# Designing a minibinder against a gammaproteobacterial transcriptional regulator

The target is a predicted transcriptional regulator from Gammaproteobacteria, possibly one domain of it: MTTARIGVMPEHMIRRRMLAIAKGAYIPEPGEPKVWYASMKAASAVFSEENMNLLRIIDEKKPETVSELAELTGRAKSNLSVTLKNLEQKSLIRMVAGKGKAKKPVAMFTDVEIVISLAFERRFEALQVA

The starting design is an 82-residue minibinder: MDKEKLKKELFKLLKKLYAELPEENSKIFKKIQGEIEKALDRNDDEDSILVEVAEKMYEIFSKKGLLEQLQEFLDYFAEFRQ

The site combines a target helix carrying Glu11, Arg15, Met18, Ala22 and Lys23, a mostly strand segment from Lys34 to Tyr37, and a patch around Gln89. The binder meets it mainly through helices 3 and 4. All structures and binding effects here are computed predictions, not experimental measurements.

Each round changes the working design, the best so far, which is initially the starting design.

## Round 1: Glu23→Asp

With Glu23→Asp, target binding is predicted to be preserved. Neither side chain at this position in binder helix 2 holds a lasting contact with the target, which probably explains why shortening it matters little. The working design stays.

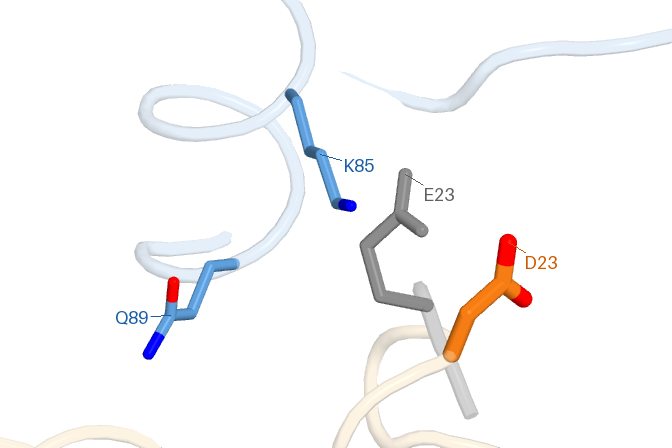
Glu23→Asp with target Lys85 and Gln89, showing the old side chain in gray, the new one in orange and target residues in blue. Only one of the repeated predictions is pictured each time, with dashes for its possible hydrogen bonds; a bond that most other predictions lack is treated as absent in the text.

## Round 2: Leu50→Ile, Glu68→Asp

Against the working design, Leu50→Ile with Glu68→Asp loses heavily on predicted binding and is dropped. Ile50, in helix 3, gains firmer contact with target Ala22. In helix 4, the shorter Asp68 leaves target Tyr37 and hydrogen-bonds to Ser91. Nearby, binder Gln71 loses its hydrogen bond to the target's Trp36 backbone, a plausible cost.

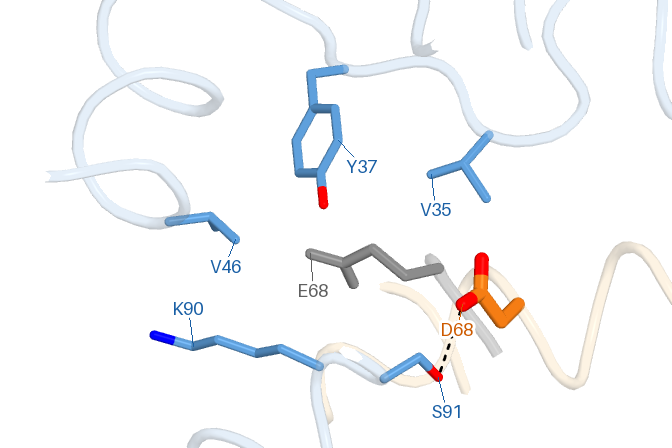
Glu68→Asp with target Val35, Tyr37, Lys90 and Ser91.

## Round 3: Pro22→Glu, Ala54→Ile, Glu68→Arg

For Pro22→Glu, Ala54→Ile and Glu68→Arg, the computed call is weakened binding, so none is kept. The binder's loop proline rests on target Gln89, whereas Glu22 sits near Glu88, where like charges may repel. Ile54 in helix 3 fills in against target Leu19 and Ala22, Arg68 trades Val35 and Tyr37 for Ser91, and the whole binder shifts.

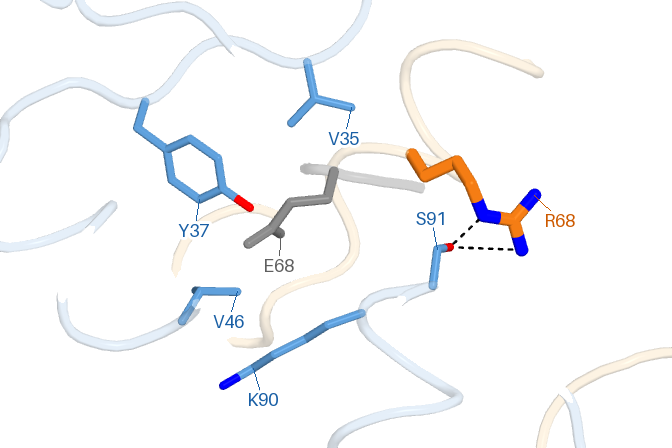
Glu68→Arg with target Val35, Tyr37, Lys90 and Ser91.

## Round 4: Asp47→His

The likely effect of Asp47→His is weaker predicted binding, and it is discarded. In helix 3, aspartate only grazes target Lys23, while histidine lies against it. Losing a negative charge near lysine could matter, but the contacts do not settle the cause.

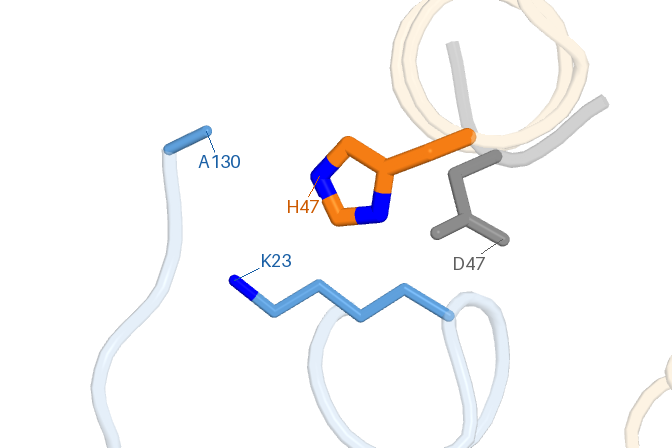
Asp47→His with target Lys23 and Ala130.

## Round 5: Glu68→Asp, Asp75→Asn

With Glu68→Asp and Asp75→Asn, both in helix 4, predicted binding is diminished. Asp68 gains a salt bridge to target Lys90 but leaves Val35. Neutral Asn75 still touches target Lys34, without the former salt bridge. Either change could be responsible, and neither is kept.

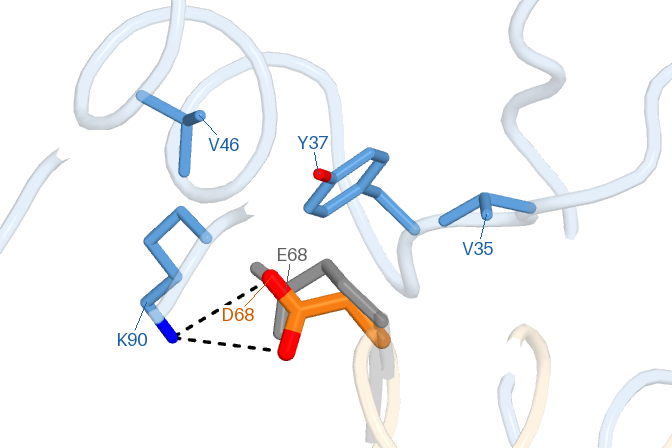
Glu68→Asp with target Val35, Tyr37 and Lys90.

## Round 6: Glu20→His, Pro22→Tyr, Glu55→Trp

Against the working design, Glu20→His, Pro22→Tyr and Glu55→Trp lose on modelled binding and are set aside. His20 in helix 1 just brushes target Glu88, and Tyr22 keeps the Gln89 contact. Trp55 in helix 3 covers target Arg15 and Leu19 but cannot replace glutamate's salt bridge to Arg15, a likely penalty.

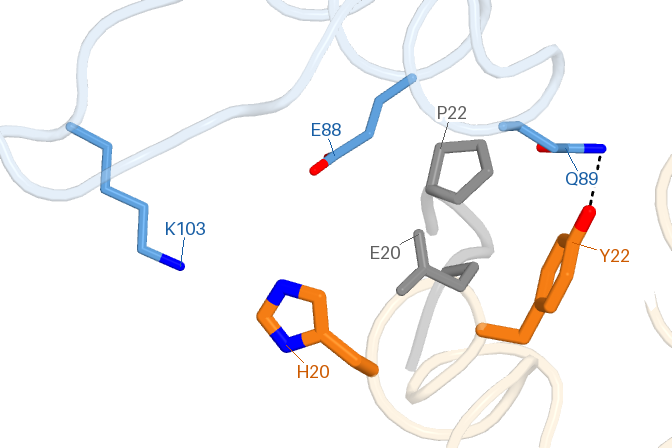
Pro22→Tyr and Glu20→His with target Glu88, Gln89 and Lys103, the old binder superimposed on the new pose.

## Round 7: Glu20→Asp, Gln69→Ile

For Glu20→Asp and Gln69→Ile, the computed call is roughly unchanged binding, so the working design stands. Binder position 20 stays clear of the target. Ile69 in helix 4 touches target Gln89 but gives up glutamine's hydrogen bond to its backbone, suggesting that this bond is dispensable.

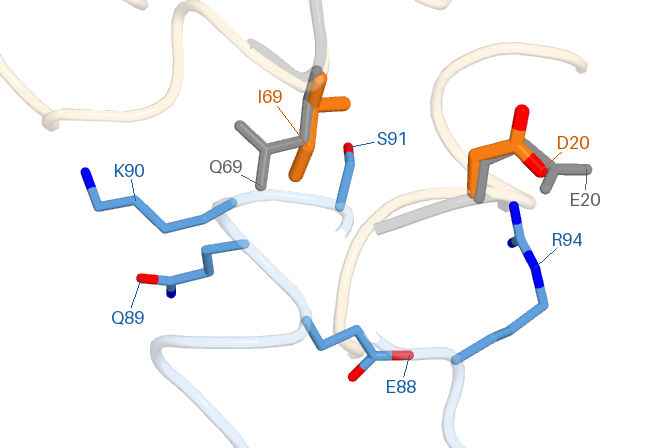
Gln69→Ile and Glu20→Asp with target Glu88, Gln89, Lys90 and Arg94.

## Round 8: Leu50→Ile, Asp75→Asn, Phe77→Trp

Leu50→Ile, Asp75→Asn and Phe77→Trp leave predicted binding neither clearly stronger nor weaker, and are not adopted. Ile50 and, in helix 4, Trp77 both meet target Ala22, with the tryptophan also hydrogen-bonding to its backbone. Asn75 exchanges the salt bridge to target Lys34 for a backbone hydrogen bond. Since Ile50 and Asn75 are tolerated here, suspicion for rounds 2 and 5 falls on Asp68.

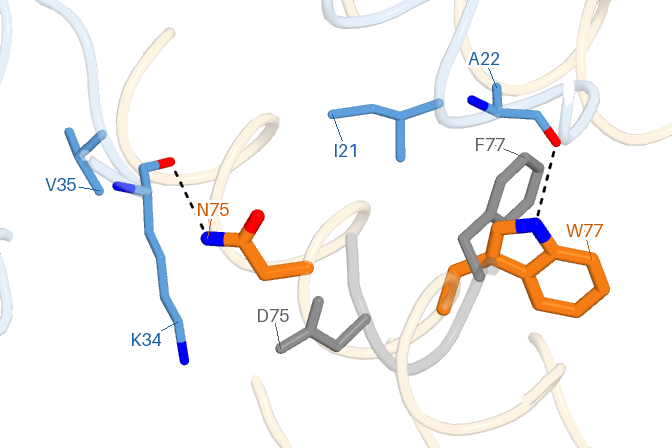
Phe77→Trp and Asp75→Asn with target Ile21, Ala22 and Lys34.

## Round 9: Glu68→Leu, Gln71→Met, Arg81→His

With Glu68→Leu, Gln71→Met and Arg81→His, all in helix 4, predicted binding is greatly diminished, and the set is dropped. Leu68 loses target Tyr37, while position 81 moves its hydrogen bond from the target's Lys23 backbone to that of Ala22. Met71 lacks glutamine's amide and leaves target Met18 and Trp36. Exposed strand backbone favors polar partners, so losing the Trp36 hydrogen bond may hurt.

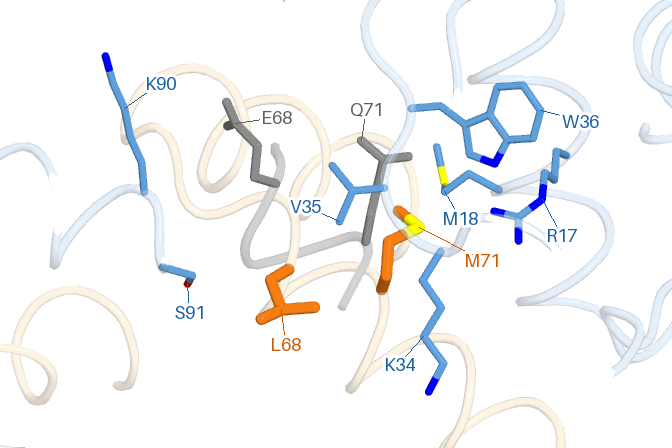
Gln71→Met and Glu68→Leu with target Met18, Lys34, Val35, Trp36 and Ser91.

## Round 10: Pro22→Arg, Gln69→Ser, Gln71→Arg

Against the working design, Pro22→Arg, Gln69→Ser and Gln71→Arg lose badly on predicted binding and are discarded. The complex cannot be modelled reliably, so the new contacts are unknown. Long, charged arginine may fit poorly where Gln71 nestles against target Met18, Val35 and Trp36, but that is conjecture.

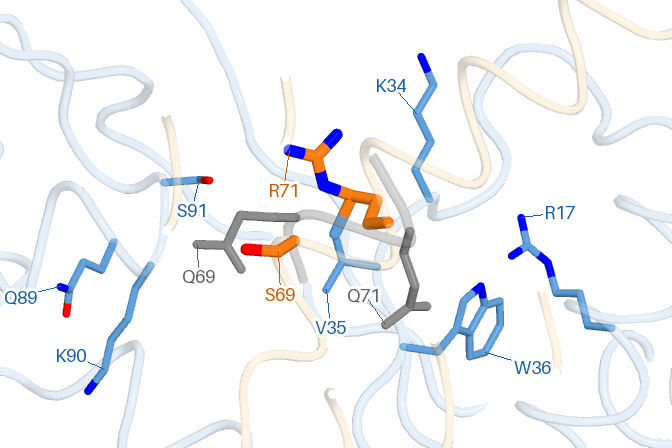
Gln71→Arg and Gln69→Ser with target Val35, Trp36 and Gln89.

## Round 11: Glu23→Asp, Tyr58→Phe, Phe77→Ser

For Glu23→Asp, Tyr58→Phe and Phe77→Ser, the computed call is much weakened binding, so the working design remains. Asp23 was neutral alone. Phe58 in helix 3 stays against target Arg15 and Met18 but lacks the hydroxyl that bonds to Glu11. Small, polar Ser77 loses target Ala22 and might also support the binder's fold less well.

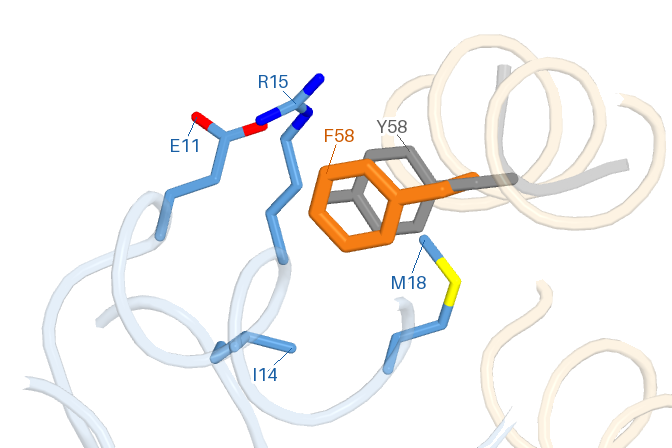
Tyr58→Phe with target Glu11, Ile14, Arg15 and Met18.

## Round 12: Leu70→Ala, Asp75→Asn, Phe77→Trp

The likely effect of Leu70→Ala, Asp75→Asn and Phe77→Trp is stronger predicted binding, and all enter the working design. Ala70 in helix 4 retreats from target Met18, Asn75 bonds to the Lys34 backbone, and Trp77 makes no lasting target contact. Binder Leu21, Leu50 and Ser62 gain contacts with target Gln89, Ala22 and Glu11, respectively. A smaller residue 70 may let the helices settle closer, though round 8 is an imperfect control because it also changed Leu50.

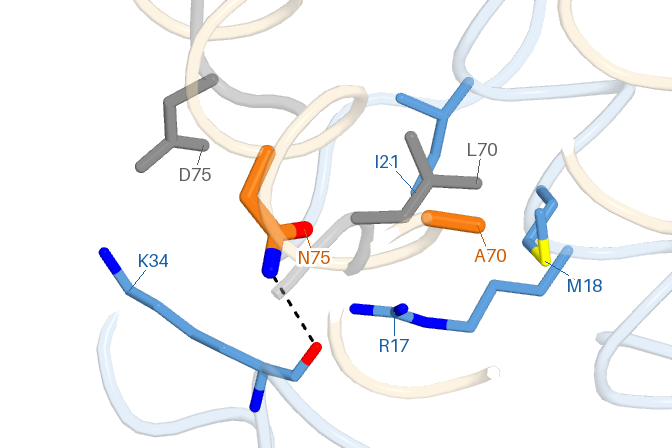
Asp75→Asn and Leu70→Ala with target Met18, Ile21 and Lys34.

## Round 13: Glu72→Met, Trp77→Leu

With Glu72→Met and Trp77→Leu, both in helix 4, predicted binding is enhanced, and both are carried forward. Position 72 exchanges a hydrogen bond to target Ser91 for nonpolar contact with Val35, a natural partner for methionine. Leu77 only skims target Ala22, while binder Leu74 gains contact with Ile21. Better hydrophobic fit is a plausible shared explanation.

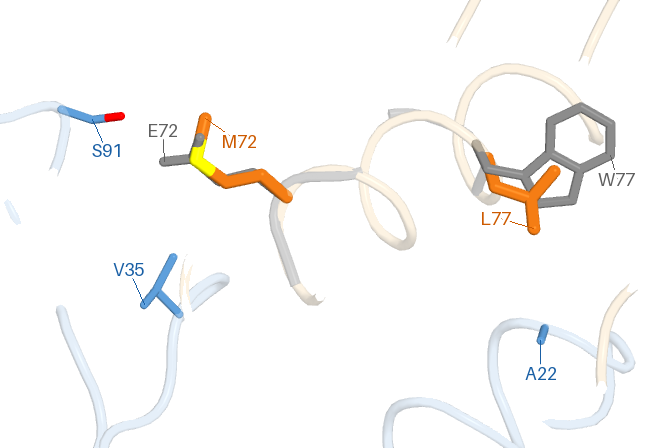
Glu72→Met and Trp77→Leu with target Ala22, Val35 and Ser91.

## Round 14: Leu50→Ile, Glu55→His, Glu68→Lys

Against the working design, Leu50→Ile, Glu55→His and Glu68→Lys lose heavily on expected binding and are dropped. Ile50 keeps the contact with target Ala22. His55 forfeits the salt bridge to target Arg15, and Lys68 loses both Tyr37 and the salt bridge that Glu68 by now makes with Lys90. These basic target residues appear to prefer acidic partners.

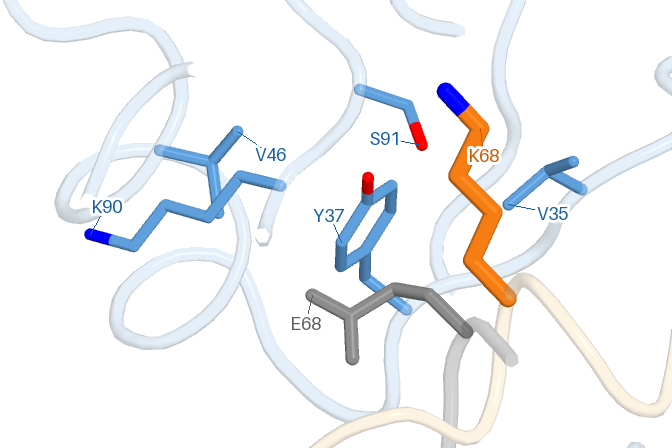
Glu68→Lys with target Val35, Tyr37, Lys90 and Ser91.

## Round 15: Asp47→Val

For Asp47→Val, the computed call is improved binding, and valine joins the working design. Both residues touch target Lys23, but compact, nonpolar valine may suit the lysine's hydrocarbon stem better. Binder Glu68 also gains a hydrogen bond to target Tyr37. Charge loss alone thus seems a poor explanation for round 4; shape may matter, although the surrounding design differs too.

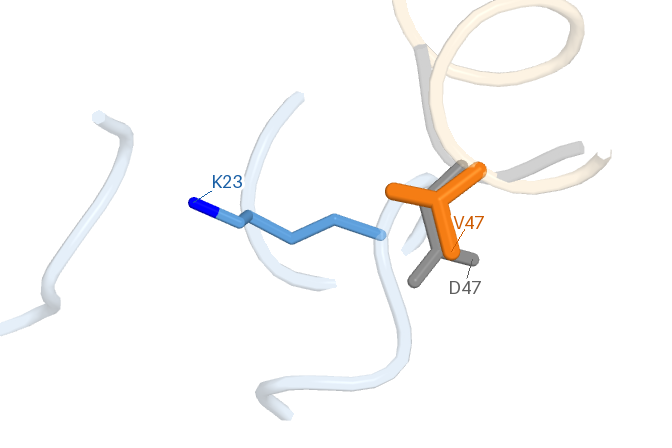
Asp47→Val with target Lys23.

## Round 16: Tyr58→Phe, Leu74→Met

Tyr58→Phe with Leu74→Met leaves predicted binding about level, so neither is adopted. Phe58 keeps its ring against the target helix without the Glu11 hydrogen bond. Met74 in helix 4 covers target Met18, Ile21 and Ala22, as leucine does. The hydroxyl looks optional here, pointing tentatively to Ser77 as the problem in round 11.

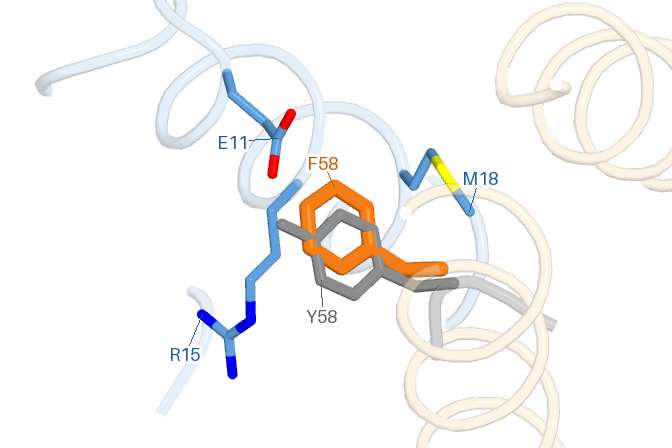
Tyr58→Phe with target Glu11, Arg15 and Met18.

## Round 17: Leu66→Phe, Glu79→Trp

With Leu66→Phe and Glu79→Trp, both in helix 4, predicted binding is sharply diminished, and neither is kept. Bulkier Phe66 still touches target Gln89. Trp79 abandons glutamate's salt bridge to target Lys34, and binder Glu20 ends up near the like-charged target Glu88. Both electrostatic effects could contribute.

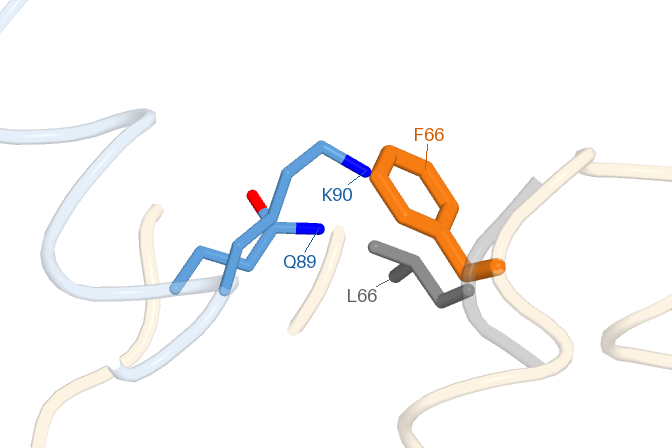
Leu66→Phe with target Gln89 and Lys90.

## The resulting design

The best design overall comes from round 15: MDKEKLKKELFKLLKKLYAELPEENSKIFKKIQGEIEKALDRNDDEVSILVEVAEKMYEIFSKKGLLEQAQMFLNYLAEFRQ

It carries Asp47→Val, Leu70→Ala, Glu72→Met, Asp75→Asn and Phe77→Leu. Its interface is modelled with confidence, and its predicted binding is far better than the starting design's.

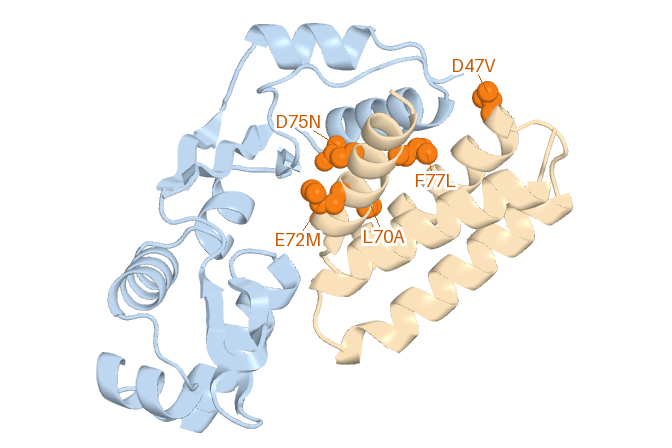
The final complex, with the target in pale blue, the binder in pale orange and side chains that differ from the start as orange spheres.

## What this target wants

The predictions favor a nonpolar center on the target's Met18, Ile21 and Ala22, supplied by binder Leu50, a small Ala70, and leucine or methionine at 74, with an aromatic ring at 58. They also favor Val47 against target Lys23, Met72 against Val35, and a sizeable hydrophobic residue at 77.

Around this center, the preferred design pairs binder Gln71 and Asn75 with the backbone of target Trp36 and Lys34. Its Glu55, Glu68 and Glu79 form salt bridges to target Arg15, Lys90 and Lys34, respectively, while Pro22 and Leu66 rest on Gln89.

The predictions discourage replacing those glutamates, Gln71 or Pro22, and placing histidine at 47 or serine at 77. Only the changes at 23 and 47 were tested alone, so the other preferences are inferences from combinations.